Mutating a nanobody against a Methylococcaceae STAS/SEC14 domain protein

Target, a STAS/SEC14 domain-containing protein (possibly a single domain of it): MSAKIISTTDGIVTIKITGLFTYPDQLALQNATIDLIPQQGKISVLSIYEDFQGWSKDDRWEDVSFQEKSDPYIKKMAIVGEEKWRELALMSVGAGFRGFPVAYFQTAELDKAKAWLMSE

Starting nanobody: EVQLVESGGGLVQPGGSLRLSCTASGMISKSNRRGWYRQAPGNQRELAATILSSGRAYYADSVKGRFTISRDKNTVYLQMNSLKPEDTAVYYCHLLDYGYYDLPALYWGQGTQVTVSS

Backbone model:
Amino acid sequence: MSAKIISTTDGIVTIKITGLFTYPDQLALQNATIDLIPQQGKISVLSIYEDFQGWSKDDRWEDVSFQEKSDPYIKKMAIVGEEKWRELALMSVGAGFRGFPVAYFQTAELDKAKAWLMSE
Amino acid sequence: EVQLVESGGGLVQPGGSLRLSCTASGMISKSNRRGWYRQAPGNQRELAATILSSGRAYYADSVKGRFTISRDKNTVYLQMNSLKPEDTAVYYCHLLDYGYYDLPALYWGQGTQVTVSS
Repeated sequence: MSAKIISTTDGIVTIKITGLFTYPDQLALQNATIDLIPQQGKISVLSIYEDFQGWSKDDRWEDVSFQEKSDPYIKKMAIVGEEKWRELALMSVGAGFRGFPVAYFQTAELDKAKAWLMSE
Repeated sequence: EVQLVESGGGLVQPGGSLRLSCTASGMISKSNRRGWYRQAPGNQRELAATILSSGRAYYADSVKGRFTISRDKNTVYLQMNSLKPEDTAVYYCHLLDYGYYDLPALYWGQGTQVTVSS
């Protein structure tokens, strides 16, 4: 499994994705996060790319059914990774048409990403 | 390899209409997302409209009710009605292909100018 939830503190669900991100990895993350959605509030998401190799070929990446269920419970999303992945990552996650802000930070900017997630 | 050809921009008065089109050529899988971003002078590029391979469409709040995105085969259309000066920007069509490559492949058009002024 190249994707794991590594922290759930302070209303932030922190995900680490290592190597190649596959659609089965996304399904596993989705199943794990269903139980974490707070009944009383929203969560923020921090996705950290480590030795990231991109996304596997899969027609299912266009499936938006989970995001339609989860988006009302998401406050902000930050992605941390190498600059070369910025544009593809933002477009792949649907930045601009999700109901919450999405921002991309370089690997050295992890503290900035956490600060941004805590800001209003 | 994939090429996007845009057309339909121009100068129009406030309240007017324009129809943008973007035709894709090359090896494109059935699973692809199309749409337009726009960039006004001094601003960052922002999403205007996107359409999935299923035909499901999404719009920025600033254009909802005025813009309609549609697709027919390899061509995507953006019907822009009730245009405002604030809609003045370079409009870039895009294609995100999920199915032919090891990675999702992202392509951009060259951009077409839309100017709304009296």

The target site combined helix residues, including V64, E68, E87, M91 and S92, with loop residues, including W55, W61, E62 and F97. It offered greasy surfaces around M91, F97 and the tryptophans, alongside acidic side chains. Numbering is sequential along each chain rather than by an antibody scheme. All structures and binding effects here were computed, not measured in a laboratory.

Each mutant was built on the current lead and compared with it, beginning with the starting nanobody.

1. T50I, in CDR2, left computed binding about the same. Threonine and isoleucine both packed against target F97, while binder L52 lost contact with target V64. Replacing the hydroxyl with more hydrocarbon brought no evident benefit, and the mutation was not kept.

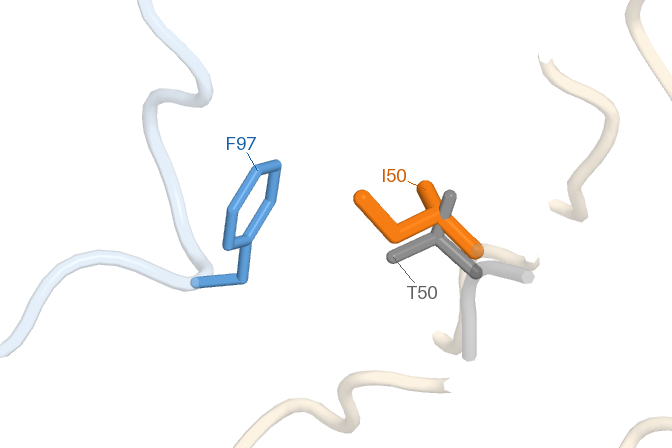
T50I beside target F97, with the old side chain gray, the new one orange and target residues blue. The close-ups each come from a single predicted structure, whose polar contacts are dashed; the text goes by what most predictions agree on, which may be fewer bonds.

2. With R33H, in CDR1, computed binding went down. The arginine had hydrogen-bonded to the backbone of target M91 and packed against target F97. The mutant could not be placed reliably, but the shorter histidine plausibly lacked the reach to do both jobs.

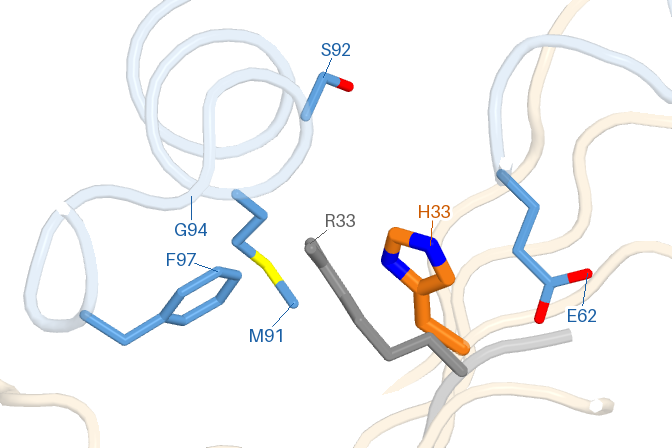
R33H with target E62, M91, S92, G94 and F97.

3. R33F with Y58L, in CDR2, scored far below the current lead. Neither replacement side chain could donate the original hydrogen bonds, from binder R33 to the target M91 backbone and from binder Y58 to target E68. That may explain the drop, although the pose was uncertain and the two effects could not be separated.

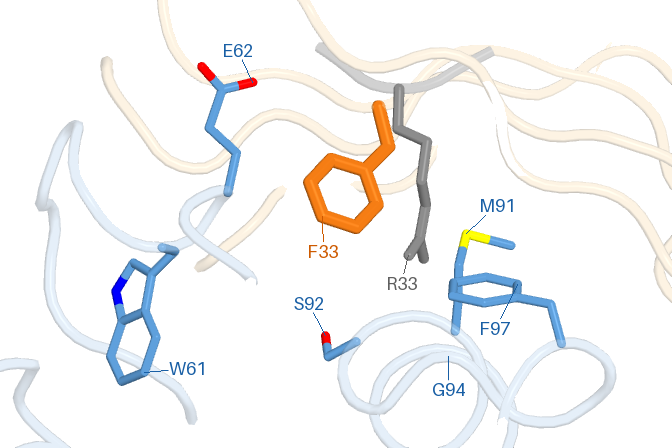
R33F with target W61, E62, M91, S92, G94 and F97.

4. R33S made the modelled interface deteriorate. Serine only grazed target E62, losing the arginine's contacts with target M91 and F97, and binder L52 stopped packing on E62. As with histidine, a shorter polar group seemed unable to replace arginine's long chain and hydrogen-bonding tip.

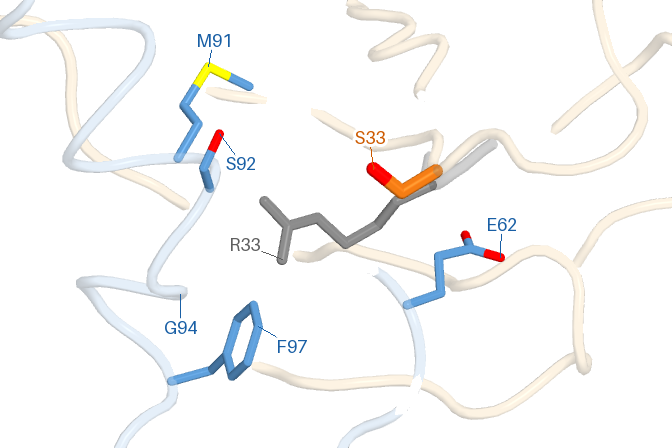
R33S with target E62, M91, S92, G94 and F97.

5. R33I plus Y98R, in CDR3, was computed to be strongly unfavorable. The pair removed the arginine's backbone hydrogen bond and the aromatic ring that had rested on target W61 and E62. No dependable pose emerged, so I could not tell whether the new arginine found an acidic partner.

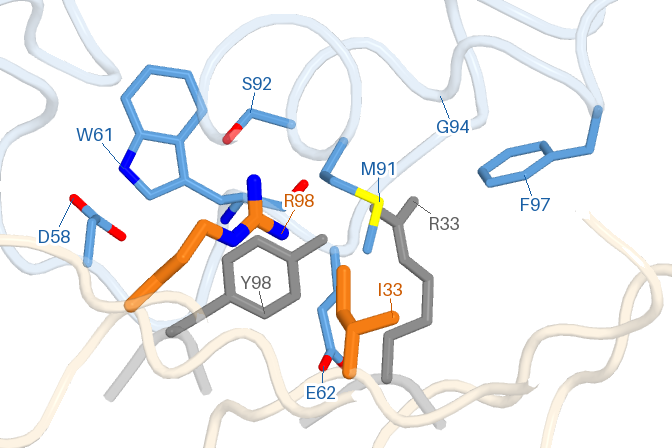
Y98R and R33I with target D58, W61, E62, M91, S92, G94 and F97.

6. L106F, in CDR3, scored below the current lead. Leucine had packed against target E87 and M91, and phenylalanine kept both while adding L88. The contacts did not explain the decline, though a rigid ring may have fitted awkwardly against this helix.

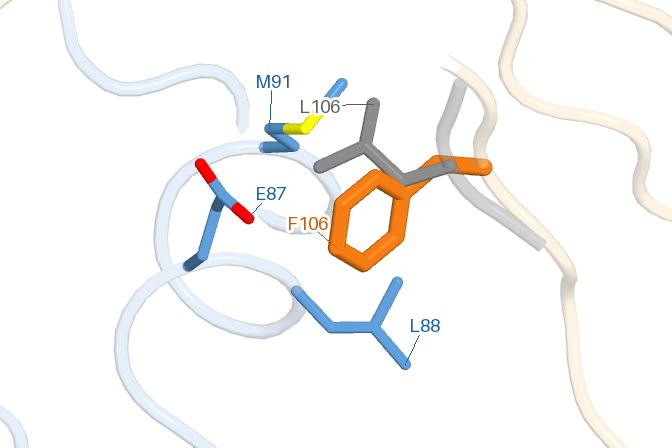
L106F against target E87, L88 and M91.

7. Computed binding went down for Y98N with L106F, whose bound arrangement was uncertain. Asparagine offered much less surface than tyrosine for covering target W61 and E62. However, L106F had already been unfavorable alone, so the asparagine's own effect remained unclear.

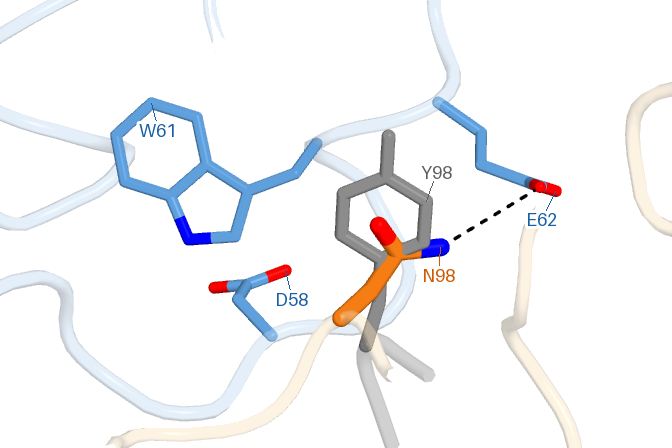
Y98N near target D58, W61 and E62.

8. Y58Q was computed to be unfavorable. Glutamine still touched target F97 but lost the tyrosine's hydrogen bond to target E68. The tyrosine ring probably helped by covering the phenylalanine while holding its hydroxyl within reach of the glutamate.

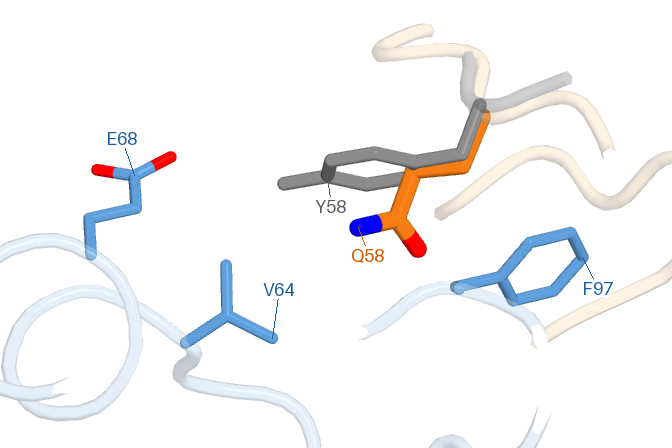
Y58Q with target V64, E68 and F97.

9. With R56W, in CDR2, and L106M, the modelled interface deteriorated sharply and gave no trustworthy pose. Tryptophan could not replace the arginine's salt bridge to target E68, which was one plausible cause. Methionine also changed the side chain facing target E87 and M91, and neither mutation was tested alone.

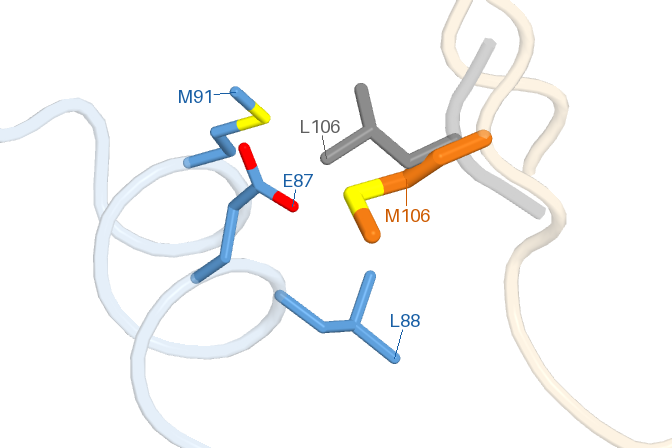
L106M near target E87, L88 and M91.

10. T50K together with L106I sent computed binding far down. The model could not settle on an arrangement, so the new contacts were unknown. Lysine put a long, charged side chain where threonine had packed on target F97, and burying a charge is usually costly.

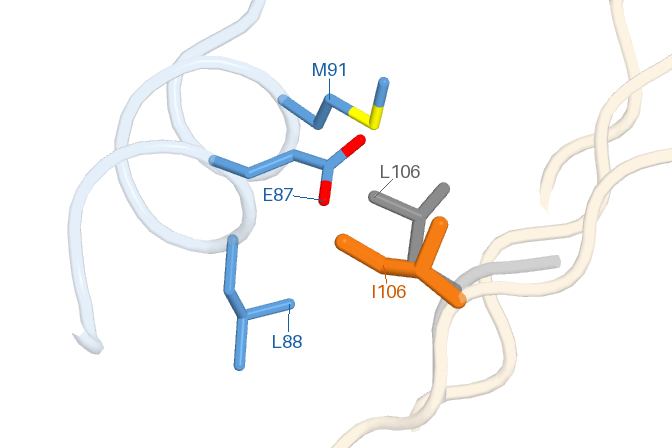
L106I, from the double mutant, near target E87, L88 and M91.

11. L106I alone scored about level with the current lead and was not kept. Isoleucine preserved the packing on target E87 and M91 and added L88. Its neutrality pointed to T50K as the likely problem in the previous mutant. It also suggested that touching L88 was not itself what had hurt L106F.

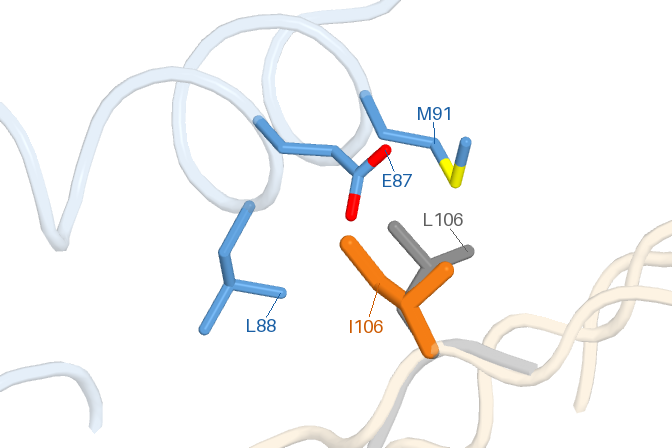
L106I against target E87, L88 and M91.

12. Y101E with P104Y, both in CDR3, made no appreciable difference to computed binding. Binder position 101 only brushed target K57 either way. Proline had packed on target W55, whereas tyrosine also reached W61, L88 and S92 and hydrogen-bonded to S92. Binder Y98 gained a backbone hydrogen bond with target D58, and binder L106 reached L88, but binder L103 left target G54. Losing proline's rigidity may have offset the extra contacts, and the pair was not carried forward.

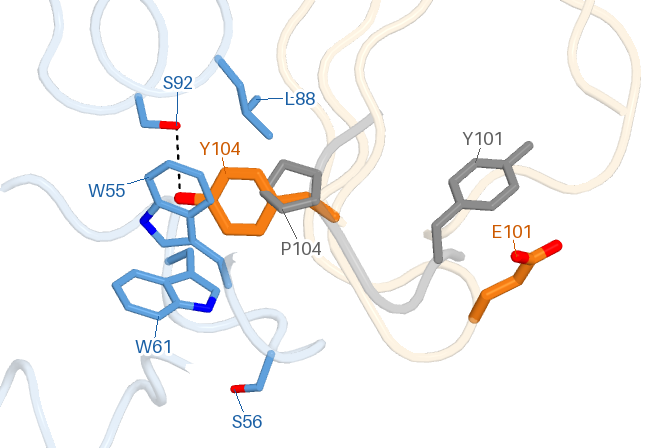
P104Y and Y101E with target W55, S56, W61, L88 and S92.

13. L96F, in CDR3, made the modelled interface improve and became the current lead. Leucine had packed on target M91 alone, while phenylalanine covered both M91 and S92. Aromatic rings pair well with methionine, and this broader coverage apparently outweighed binder H94 losing its packing on M91.

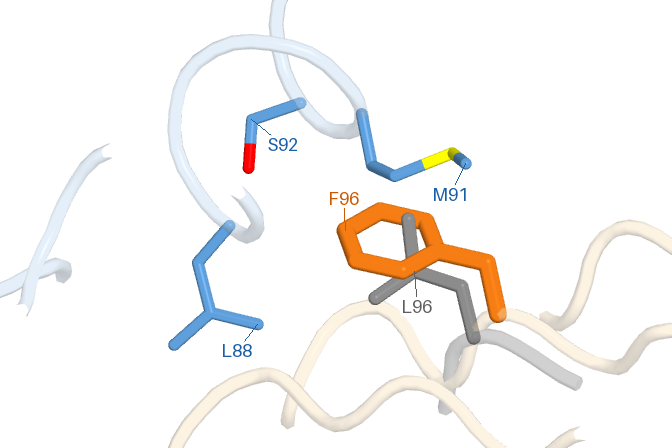
L96F with target L88, M91 and S92.

14. Y98W, added to L96F, scored above the current lead and was kept. Tryptophan retained the tyrosine's contacts with target W61 and E62, reached W55 and S92, and hydrogen-bonded to E62. Binder R33 gained a salt bridge to that glutamate, and binder L103 now packed on target W85. In exchange, binder L52 lost its packing on E62 and binder S53 lost its hydrogen bonds to it. The indole seemed well suited here, offering a broad face for the target's tryptophans and an NH for its acid.

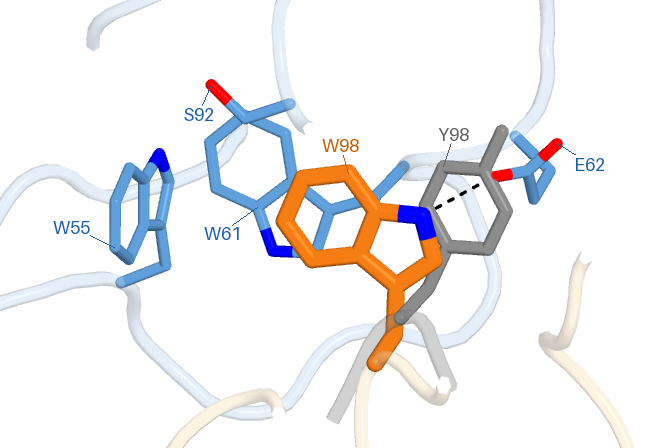
Y98W among target W55, W61, E62 and S92.

15. Computed binding went up with the framework mutation H94N plus L106S, and both joined the current lead. Binder position 94 made only marginal contact with target M91 before and after. Serine gave up leucine's packing on M91 but stayed against target E87 and hydrogen-bonded to it. Binder W108 regained a hydrogen bond to E87 and binder S53 its backbone bond to target E62, while binder S31 lost its bond to the target D59 backbone. A small hydroxyl side chain plausibly suited the glutamate, but neither mutation could be credited alone.

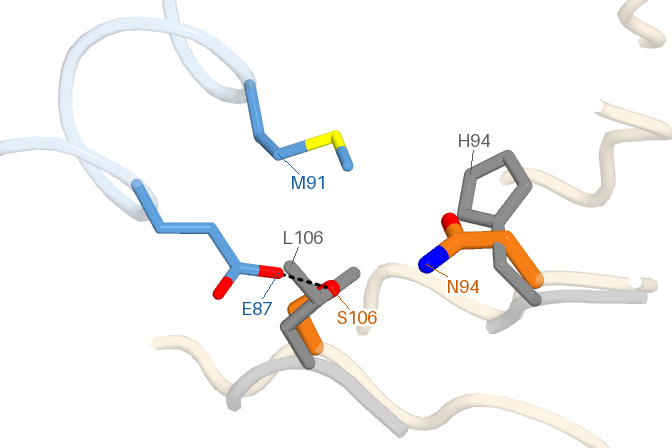
L106S and H94N with target E87 and M91.

16. R56K left the modelled interface essentially as good as before and was not adopted. Lysine, like arginine, packed against target E68 and formed a salt bridge with it. A long, positive side chain appeared sufficient here.

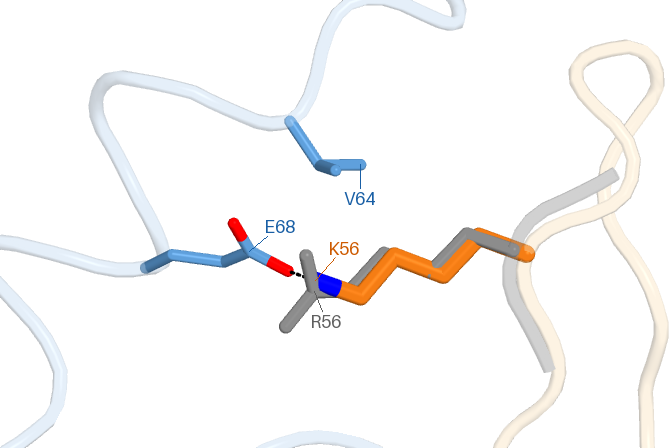
R56K with target V64 and E68.

The best design was mutant 15, carrying H94N, L96F, Y98W and L106S. Its predicted binding was far above the starting nanobody's, and its interface was modelled with confidence.

Final nanobody: EVQLVESGGGLVQPGGSLRLSCTASGMISKSNRRGWYRQAPGNQRELAATILSSGRAYYADSVKGRFTISRDKNTVYLQMNSLKPEDTAVYYCNLFDWGYYDLPASYWGQGTQVTVSS

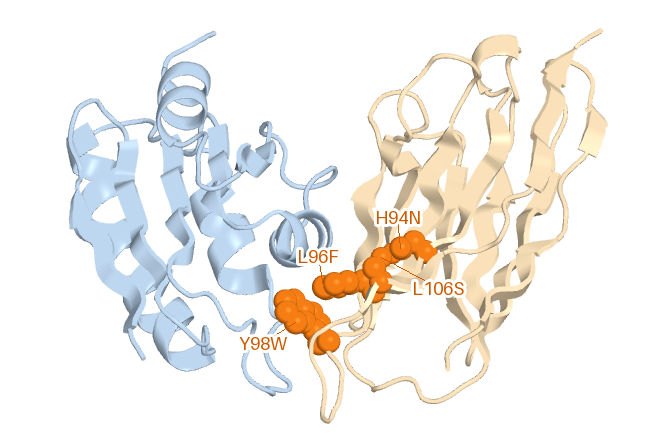
The final complex, with the target pale blue, the binder pale orange and side chains differing from the start as orange spheres.

Against this target, the predictions favored aromatic packing combined with partners for the glutamates. In the binder, that meant phenylalanine at 96 over target M91 and S92, and tryptophan at 98 against target W55, W61 and E62. They favored keeping arginine at 33, which linked target E62, F97 and the M91 backbone, along with tyrosine at 58 against target F97. Binder position 56 did equally well with arginine or lysine facing target E68, and position 50 with threonine or isoleucine on target F97. Target E87 accepted hydrogen bonds from binder W108 and S106, though the serine was favored only as tested, alongside N94.

The predictions argued against replacing binder R33, putting glutamine at 58 or putting phenylalanine at 106. On the weaker evidence of double mutants, they also discouraged lysine at 50 and removing the positive charge at 56. Extra contacts alone did not guarantee better computed binding.